Substitutions in a nanobody against DNA polymerase III subunit delta

The target is DNA polymerase III subunit delta from Synergistota: MNQETVALIESSQGWRELANAAASGRTPQSVGVTIPHVMQETFAEMYGRLVLKDDSLWKDGKHPDMINAGTLAAPPSIDECRRLQGELALHPLSSQRRLAVVWMAGKLSVEASNSLLKITEEPPEHGNILFMSEEDSLIPTIKSRIWSIHIDLPEEILKSHPMPADMMEWAKWMDSGRKPSPEILYLEMQGWVRNFVDKNDYIKASELDSLIRLMEQRRLSVPVIQDLVFALFKEEVPNEQILGNLW

The starting nanobody, numbered sequentially along its chain, is: EVQLVESGGGVVQPGGSLRLSCAASGFDVLVLYLYWYRQAAGIERELIASINLVQAPQYVKSVKGRFTISRDNSENTMYLQMNSLRAEDTGLYYCAKGSKYHYDISDVKLSDIDYWGQGTLVTVSS

Predicted starting complex, target first:
Amino acid sequence: MNQETVALIESSQGWRELANAAASGRTPQSVGVTIPHVMQETFAEMYGRLVLKDDSLWKDGKHPDMINAGTLAAPPSIDECRRLQGELALHPLSSQRRLAVVWMAGKLSVEASNSLLKITEEPPEHGNILFMSEEDSLIPTIKSRIWSIHIDLPEEILKSHPMPADMMEWAKWMDSGRKPSPEILYLEMQGWVRNFVDKNDYIKASELDSLIRLMEQRRLSVPVIQDLVFALFKEEVPNEQILGNLW
Amino acid sequence: EVQLVESGGGVVQPGGSLRLSCAASGFDVLVLYLYWYRQAAGIERELIASINLVQAPQYVKSVKGRFTISRDNSENTMYLQMNSLRAEDTGLYYCAKGSKYHYDISDVKLSDIDYWGQGTLVTVSS
Repeated sequence: MNQETVALIESSQGWRELANAAASGRTPQSVGVTIPHVMQETFAEMYGRLVLKDDSLWKDGKHPDMINAGTLAAPPSIDECRRLQGELALHPLSSQRRLAVVWMAGKLSVEASNSLLKITEEPPEHGNILFMSEEDSLIPTIKSRIWSIHIDLPEEILKSHPMPADMMEWAKWMDSGRKPSPEILYLEMQGWVRNFVDKNDYIKASELDSLIRLMEQRRLSVPVIQDLVFALFKEEVPNEQILGNLW
Repeated sequence: EVQLVESGGGVVQPGGSLRLSCAASGFDVLVLYLYWYRQAAGIERELIASINLVQAPQYVKSVKGRFTISRDNSENTMYLQMNSLRAEDTGLYYCAKGSKYHYDISDVKLSDIDYWGQGTLVTVSS
């Protein structure tokens, strides 16, 4: 897990409430979280470690008793939701519990949402369910059955700030010192997006926001992200020459 | 309600080490633009180090390689580890909180600082 992203999540009121409930043995089995997209993988592992309490089998954000429906890019189908329910009902493989994660839960179809109502209200005794979303858009019948948590970024990190203006600032941004994770770098660039919006440059704001999503989907490393952003925005290399290699 | 409280100053021999602490209240140190300044007698305050969430920590040349700025989110505290101390490092050390994003430490102005600590004294003498 990335240490900066963990620290951001741990500093949130939503995580503090969840951790306090877990410490007192009062964690509900069915939880929904509204959390920025860039923090979702780290949150899922943190929550999984909190619920499963088995650190020995975690590999690359995965655990044998953590079951995923959907992905960061797409909500699960109704068939995936049904499979998830069957998988959650099975006895745990290594921990005392199993965790079902429903990715992009805010984008679930009505039919997929309805298929989850019973297991959300009456999960297996050993089972936990996490609904992961960027927006608070779950259907009301699911919302009434879950503990809803919001993980918000601190106001200071959400502030608009300009992209580097000259080569000196670009050199500092690209400095080879302690590098942030891709997640933290994307959070900085969202500040640039907000700055373009503040200046009414909606074309650049939209282009940058779309680029951030594409780079995240491709799971680019920090050096690659920095080189690509520098080429596109400081050197103004045409998109065809650079982005064609990422498709 | 924002407060910064420095501690850890003292008397040390040349070549020695000290670790300064800046305990924060009323805000979270994780996401802030935090700075260490120092002030020798008869001289204006000098910015010596900066830390933010995204960029590597930055230092002025006179302390680079000897001083390390860091933070501990669980203690809501910023630190300055000072190694290989010299007589010219003697002075009053302040932590400071800004509200503007800067890419280069040389662009930070005193007018960008919203809050100051009271200072902790470091004396380097043989």

All structures and effects on binding described here are computed rather than measured, so they are at best reasonable guesses.

1. The first step is V54→P in the binder's CDR2, and predicted affinity falls far below that of the starting design. The valine rests against the target's E188, whereas the proline variant cannot be placed reliably on the target. Proline restricts the backbone and removes an amide hydrogen, so it may distort the loop. The starting design remains the running best.

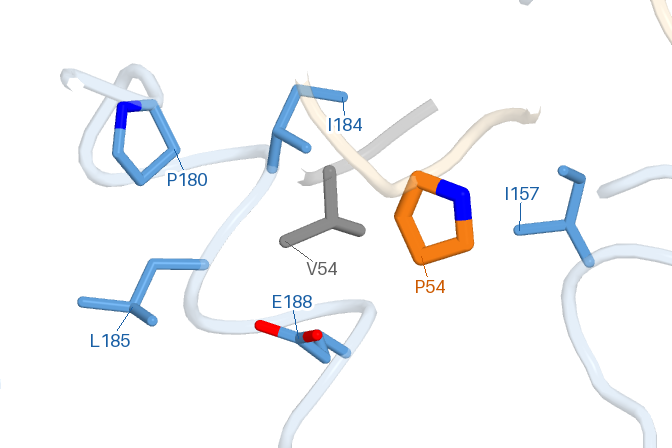
V54→P near target residues I157, I184 and E188, with the old side chain in gray, the new one in orange and the target's residues in blue. In every panel, a dashed line is a polar contact in that particular model; only those that persist from model to model count as bonds in the text.

2. The Y103→I variant, altered in CDR3, is predicted to be a much weaker binder than the running best. The tyrosine lies against the target's M163, P164, E169 and W173, and hydrogen bonds to W192 and the backbone of P162. Isoleucine has neither the broad ring nor the hydroxyl, which probably explains why no convincing complex emerges.

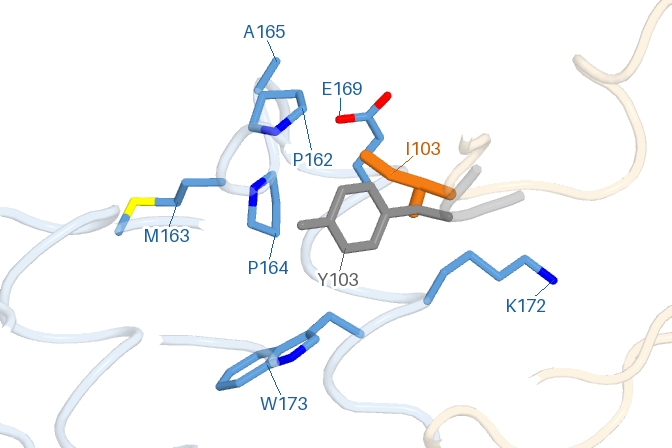
Y103→I, overlaid on the earlier design's pose, with target residues P162, M163, P164, E169 and W173.

3. The binder bearing K97→G in CDR3 is expected to stick to the target far worse than the running best. The lysine forms a salt bridge with the target's E156, and with glycine the binding geometry becomes uncertain. Losing the charge pair may be responsible, though glycine could also loosen the base of the loop.

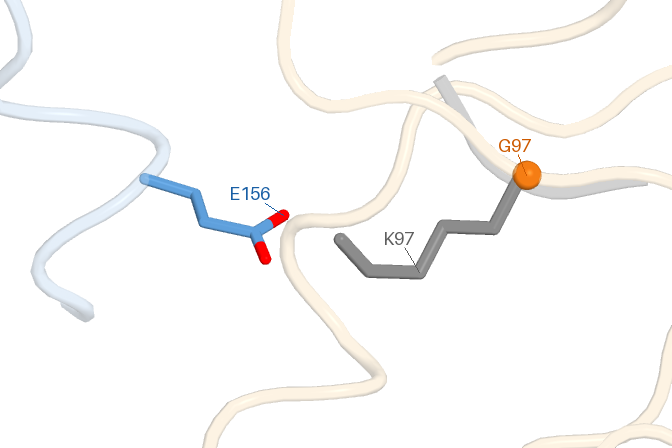
K97→G, overlaid on the earlier design's pose, with the target's E156.

4. With L32→F in CDR1 and Y101→F in CDR3, the binder is modelled to bind worse than the running best. Beforehand, its L32 touches the target's E156, while its Y101 lies against the target's H161 and E188 and hydrogen bonds to the latter. The variant has no dependable placement. The missing hydroxyl at 101 and the added bulk at 32 are both plausible causes, and this step cannot separate them.

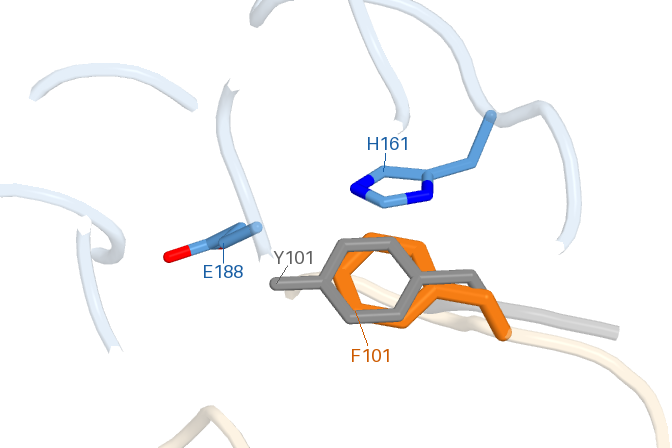
Y101→F beside the target's H161 and E188.

5. Next comes L32→S alone, and predicted binding is up against the running best. The serine makes no lasting contact with the target, but the binder's neighbouring V31 now settles against the target's E156, which the leucine used to touch. A greasy side chain is a poor partner for a carboxylate, and a small polar one may let CDR1 sit more comfortably. This variant becomes the running best.

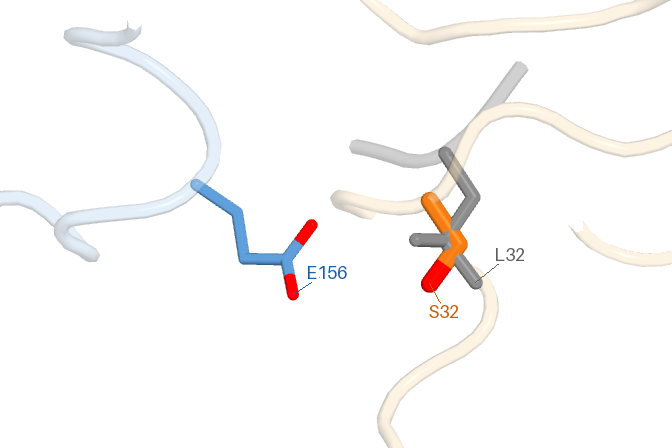
L32→S beside the target's E156.

6. Predicted affinity for the L53→I variant, in CDR2, goes down relative to the new running best. The leucine reaches the target's E4, L8, I157 and I184, and isoleucine keeps the others but loses I184. The two side chains are isomers, so shape is the likely issue: branching next to the backbone seems to fit this largely hydrophobic patch less well. Leucine stays.

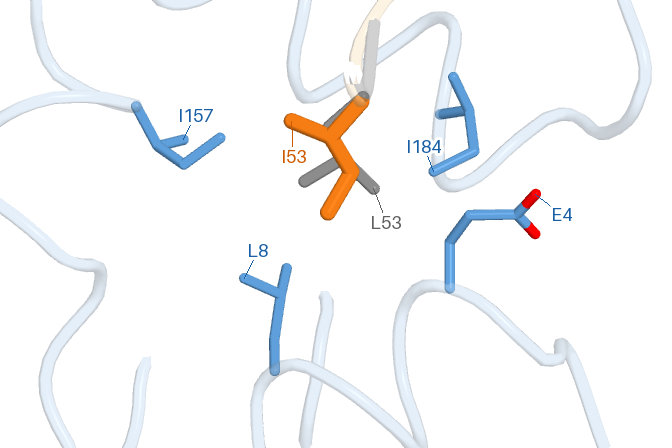
L53→I among the target's E4, L8, I157 and I184.

7. The variant combining L30→M in CDR1 with Y103→N is computed to be a far weaker binder than the running best. The binder's L30 normally leans on A7 and L8 in a target helix, but this complex is too uncertain to show what methionine does there. Asparagine cannot cover the surface that tyrosine does, and step 2 makes position 103 the likelier culprit, although methionine may contribute.

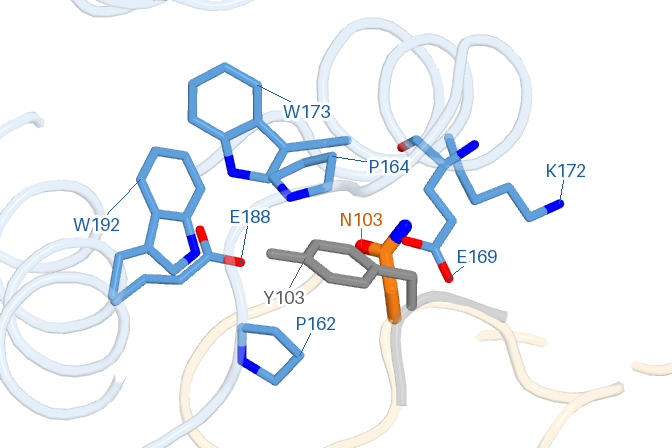
Y103→N, overlaid on the earlier design's pose, with target residues P162, P164, E169, W173 and W192.

8. The binder bearing Q58→R in CDR2 and Y101→H is predicted to hold the target far worse than the running best, and it finds no well-defined orientation. Its Q58 has no stable target contact to lose, but arginine could bring a positive charge near the target's K172. Histidine is shorter than tyrosine and may miss the hydrogen bond to the target's E188. Either substitution, or both, could account for the drop.

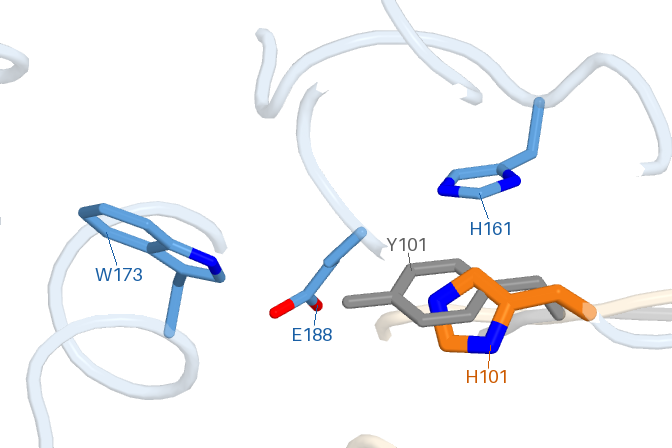
Y101→H with the target's H161, W173 and E188.

9. With L30→I and Q58→E in place, the binder is expected to bind about as well as the running best. Isoleucine keeps the leucine's contacts with the target's A7 and L8 and adds E4, while the glutamate forms a new salt bridge with the target's K172. These extra contacts bring no evident gain, perhaps because each is worth little or because the substitutions offset one another. The pair is not carried forward.

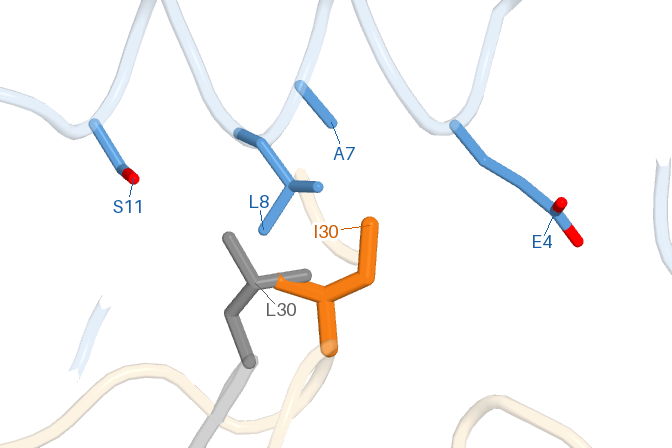
L30→I against the target's E4, A7, L8 and S11.

10. Pairing Q58→E with D107→Q in CDR3 puts predicted binding above the running best. The binder's E58 again pairs with the target's K172. At 107, an aspartate close to the target's like-charged E169 gives way to a glutamine that hydrogen bonds to it, and the backbone of the binder's V54 gains a hydrogen bond to the target's R178. Given step 9, relief of the repulsion is an attractive explanation, but D107→Q is not tested alone. Both substitutions enter the running best.

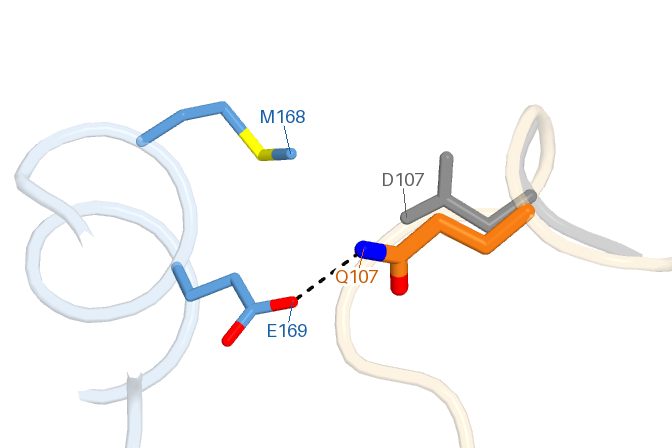
D107→Q beside the target's M168 and E169.

11. Predicted affinity for the V54→F variant goes up. In the running best, the valine touches the target's I184 and E188. Phenylalanine keeps both, preserves the backbone hydrogen bond to R178, and extends to the target's I157 and L187. The ring appears to fill a hydrophobic recess between helices that valine only partly occupies, and it is carried forward.

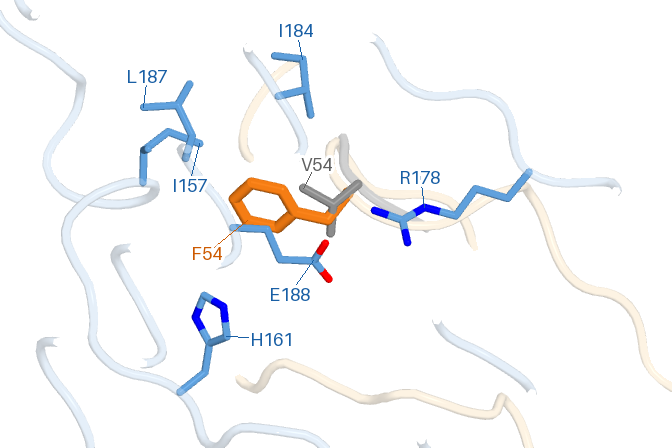
V54→F among the target's I157, R178, I184, L187 and E188.

12. The variant with Q55→Y in CDR2 and Y103→V is modelled as a weaker binder than the running best. The new Y55 retains the glutamine's hydrogen bond to the target's E188 and adds contacts with W173 and R178, and the binder's Q107 now nestles against the target's E169. Valine at 103, however, reaches only the target's E169 and K172, giving up the hydrogen bonds to P162 and W192 and most of the ring's packing. That loss probably outweighs anything gained at 55.

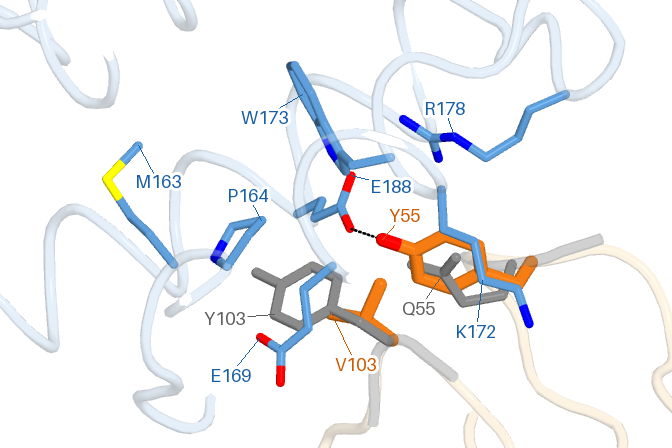
Y103→V and Q55→Y with target residues P164, E169, K172, W173, R178 and E188.

13. The binder bearing F54→R is expected to stick less well than the running best. Arginine still touches the target's E188 and finds a hydrogen bond to the backbone of I157, but the packing against I157, I184 and L187 goes, as does the backbone hydrogen bond to R178. A large side chain is apparently not enough here, since a flexible, charged one replaces the nonpolar ring poorly. Phenylalanine stays.

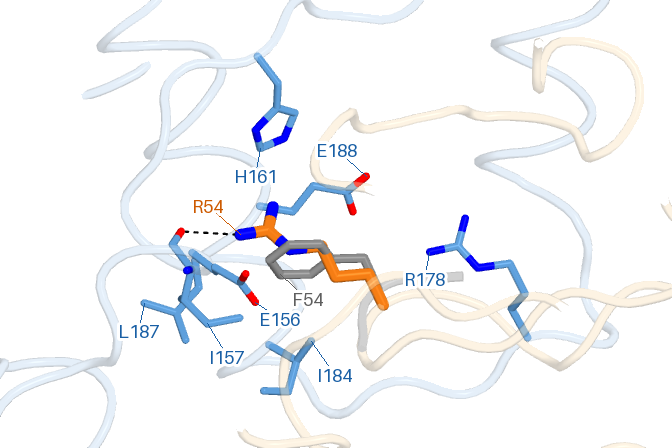
F54→R among the target's I157, R178, I184, L187 and E188.

14. With Q55→Y and Y103→W in place, the binder is predicted to bind worse than the running best. Tryptophan lies against the target's P164, E169, W173 and W192 and hydrogen bonds to E169, but lacks the tyrosine's bonds to P162 and W192. The binder's Q107 also loses its bond to E169, and Y55 merely grazes the target's R178, with no bond to E188. An aromatic ring alone may therefore be insufficient at 103, though the change at 55 could share the blame.

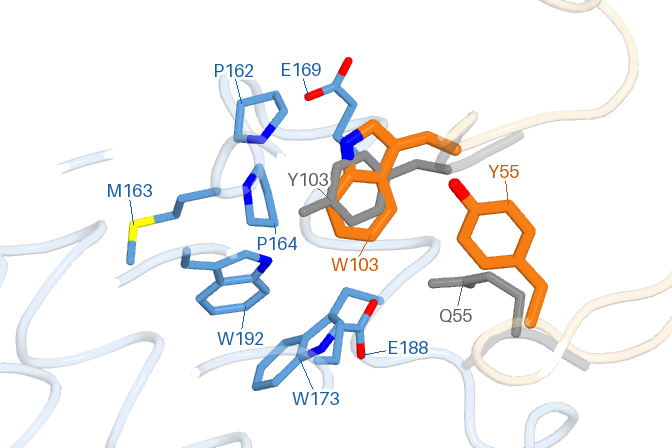
Y103→W and Q55→Y with target residues P162, P164, E169, W173, E188 and W192.

The best design of the series is the one from step 11, which carries L32→S, V54→F, Q58→E and D107→Q and is predicted to bind far better than the start, with a confidently modelled interface: EVQLVESGGGVVQPGGSLRLSCAASGFDVLVSYLYWYRQAAGIERELIASINLFQAPEYVKSVKGRFTISRDNSENTMYLQMNSLRAEDTGLYYCAKGSKYHYDISQVKLSDIDYWGQGTLVTVSS

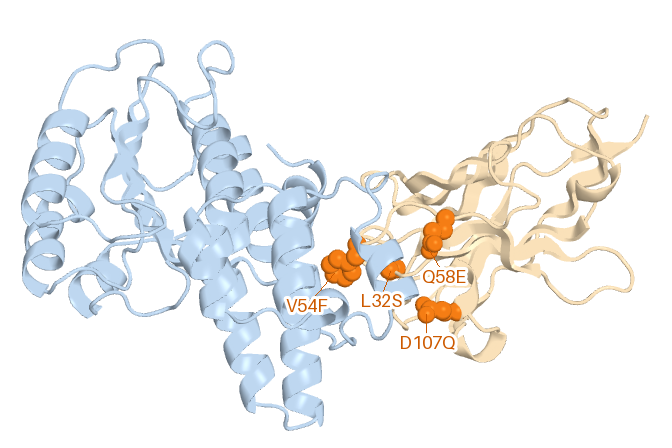
The whole final complex, with the target in pale blue, the binder in pale orange and the side chains that differ from the start as orange spheres.

For this target, the predictions favor a binder that combines hydrophobic packing with well-placed polar groups. The binder's L30, V31, L53 and F54 cover the target's A7, L8, P154, I157, I184 and L187, with leucine preferred to isoleucine at 53 and a large nonpolar ring preferred at 54. Tyrosine is favored at 103, where it both packs and hydrogen bonds, and every variant that replaces it fares worse. The binder's Y101 and Q55 hydrogen bond to the target's E188 and seem worth keeping, although they are changed only alongside other substitutions.

Around this core, the predictions favor a small polar residue at 32, and the combination of glutamate at 58, facing the target's K172, with neutral glutamine at 107, facing its E169. The binder's D104 also pairs with K172. Lysine is much preferred to glycine at 97, even though its initial salt bridge is not among the final contacts. The things to avoid appear to be proline or arginine at 54, a smaller side chain at 103, and a negative charge at 107.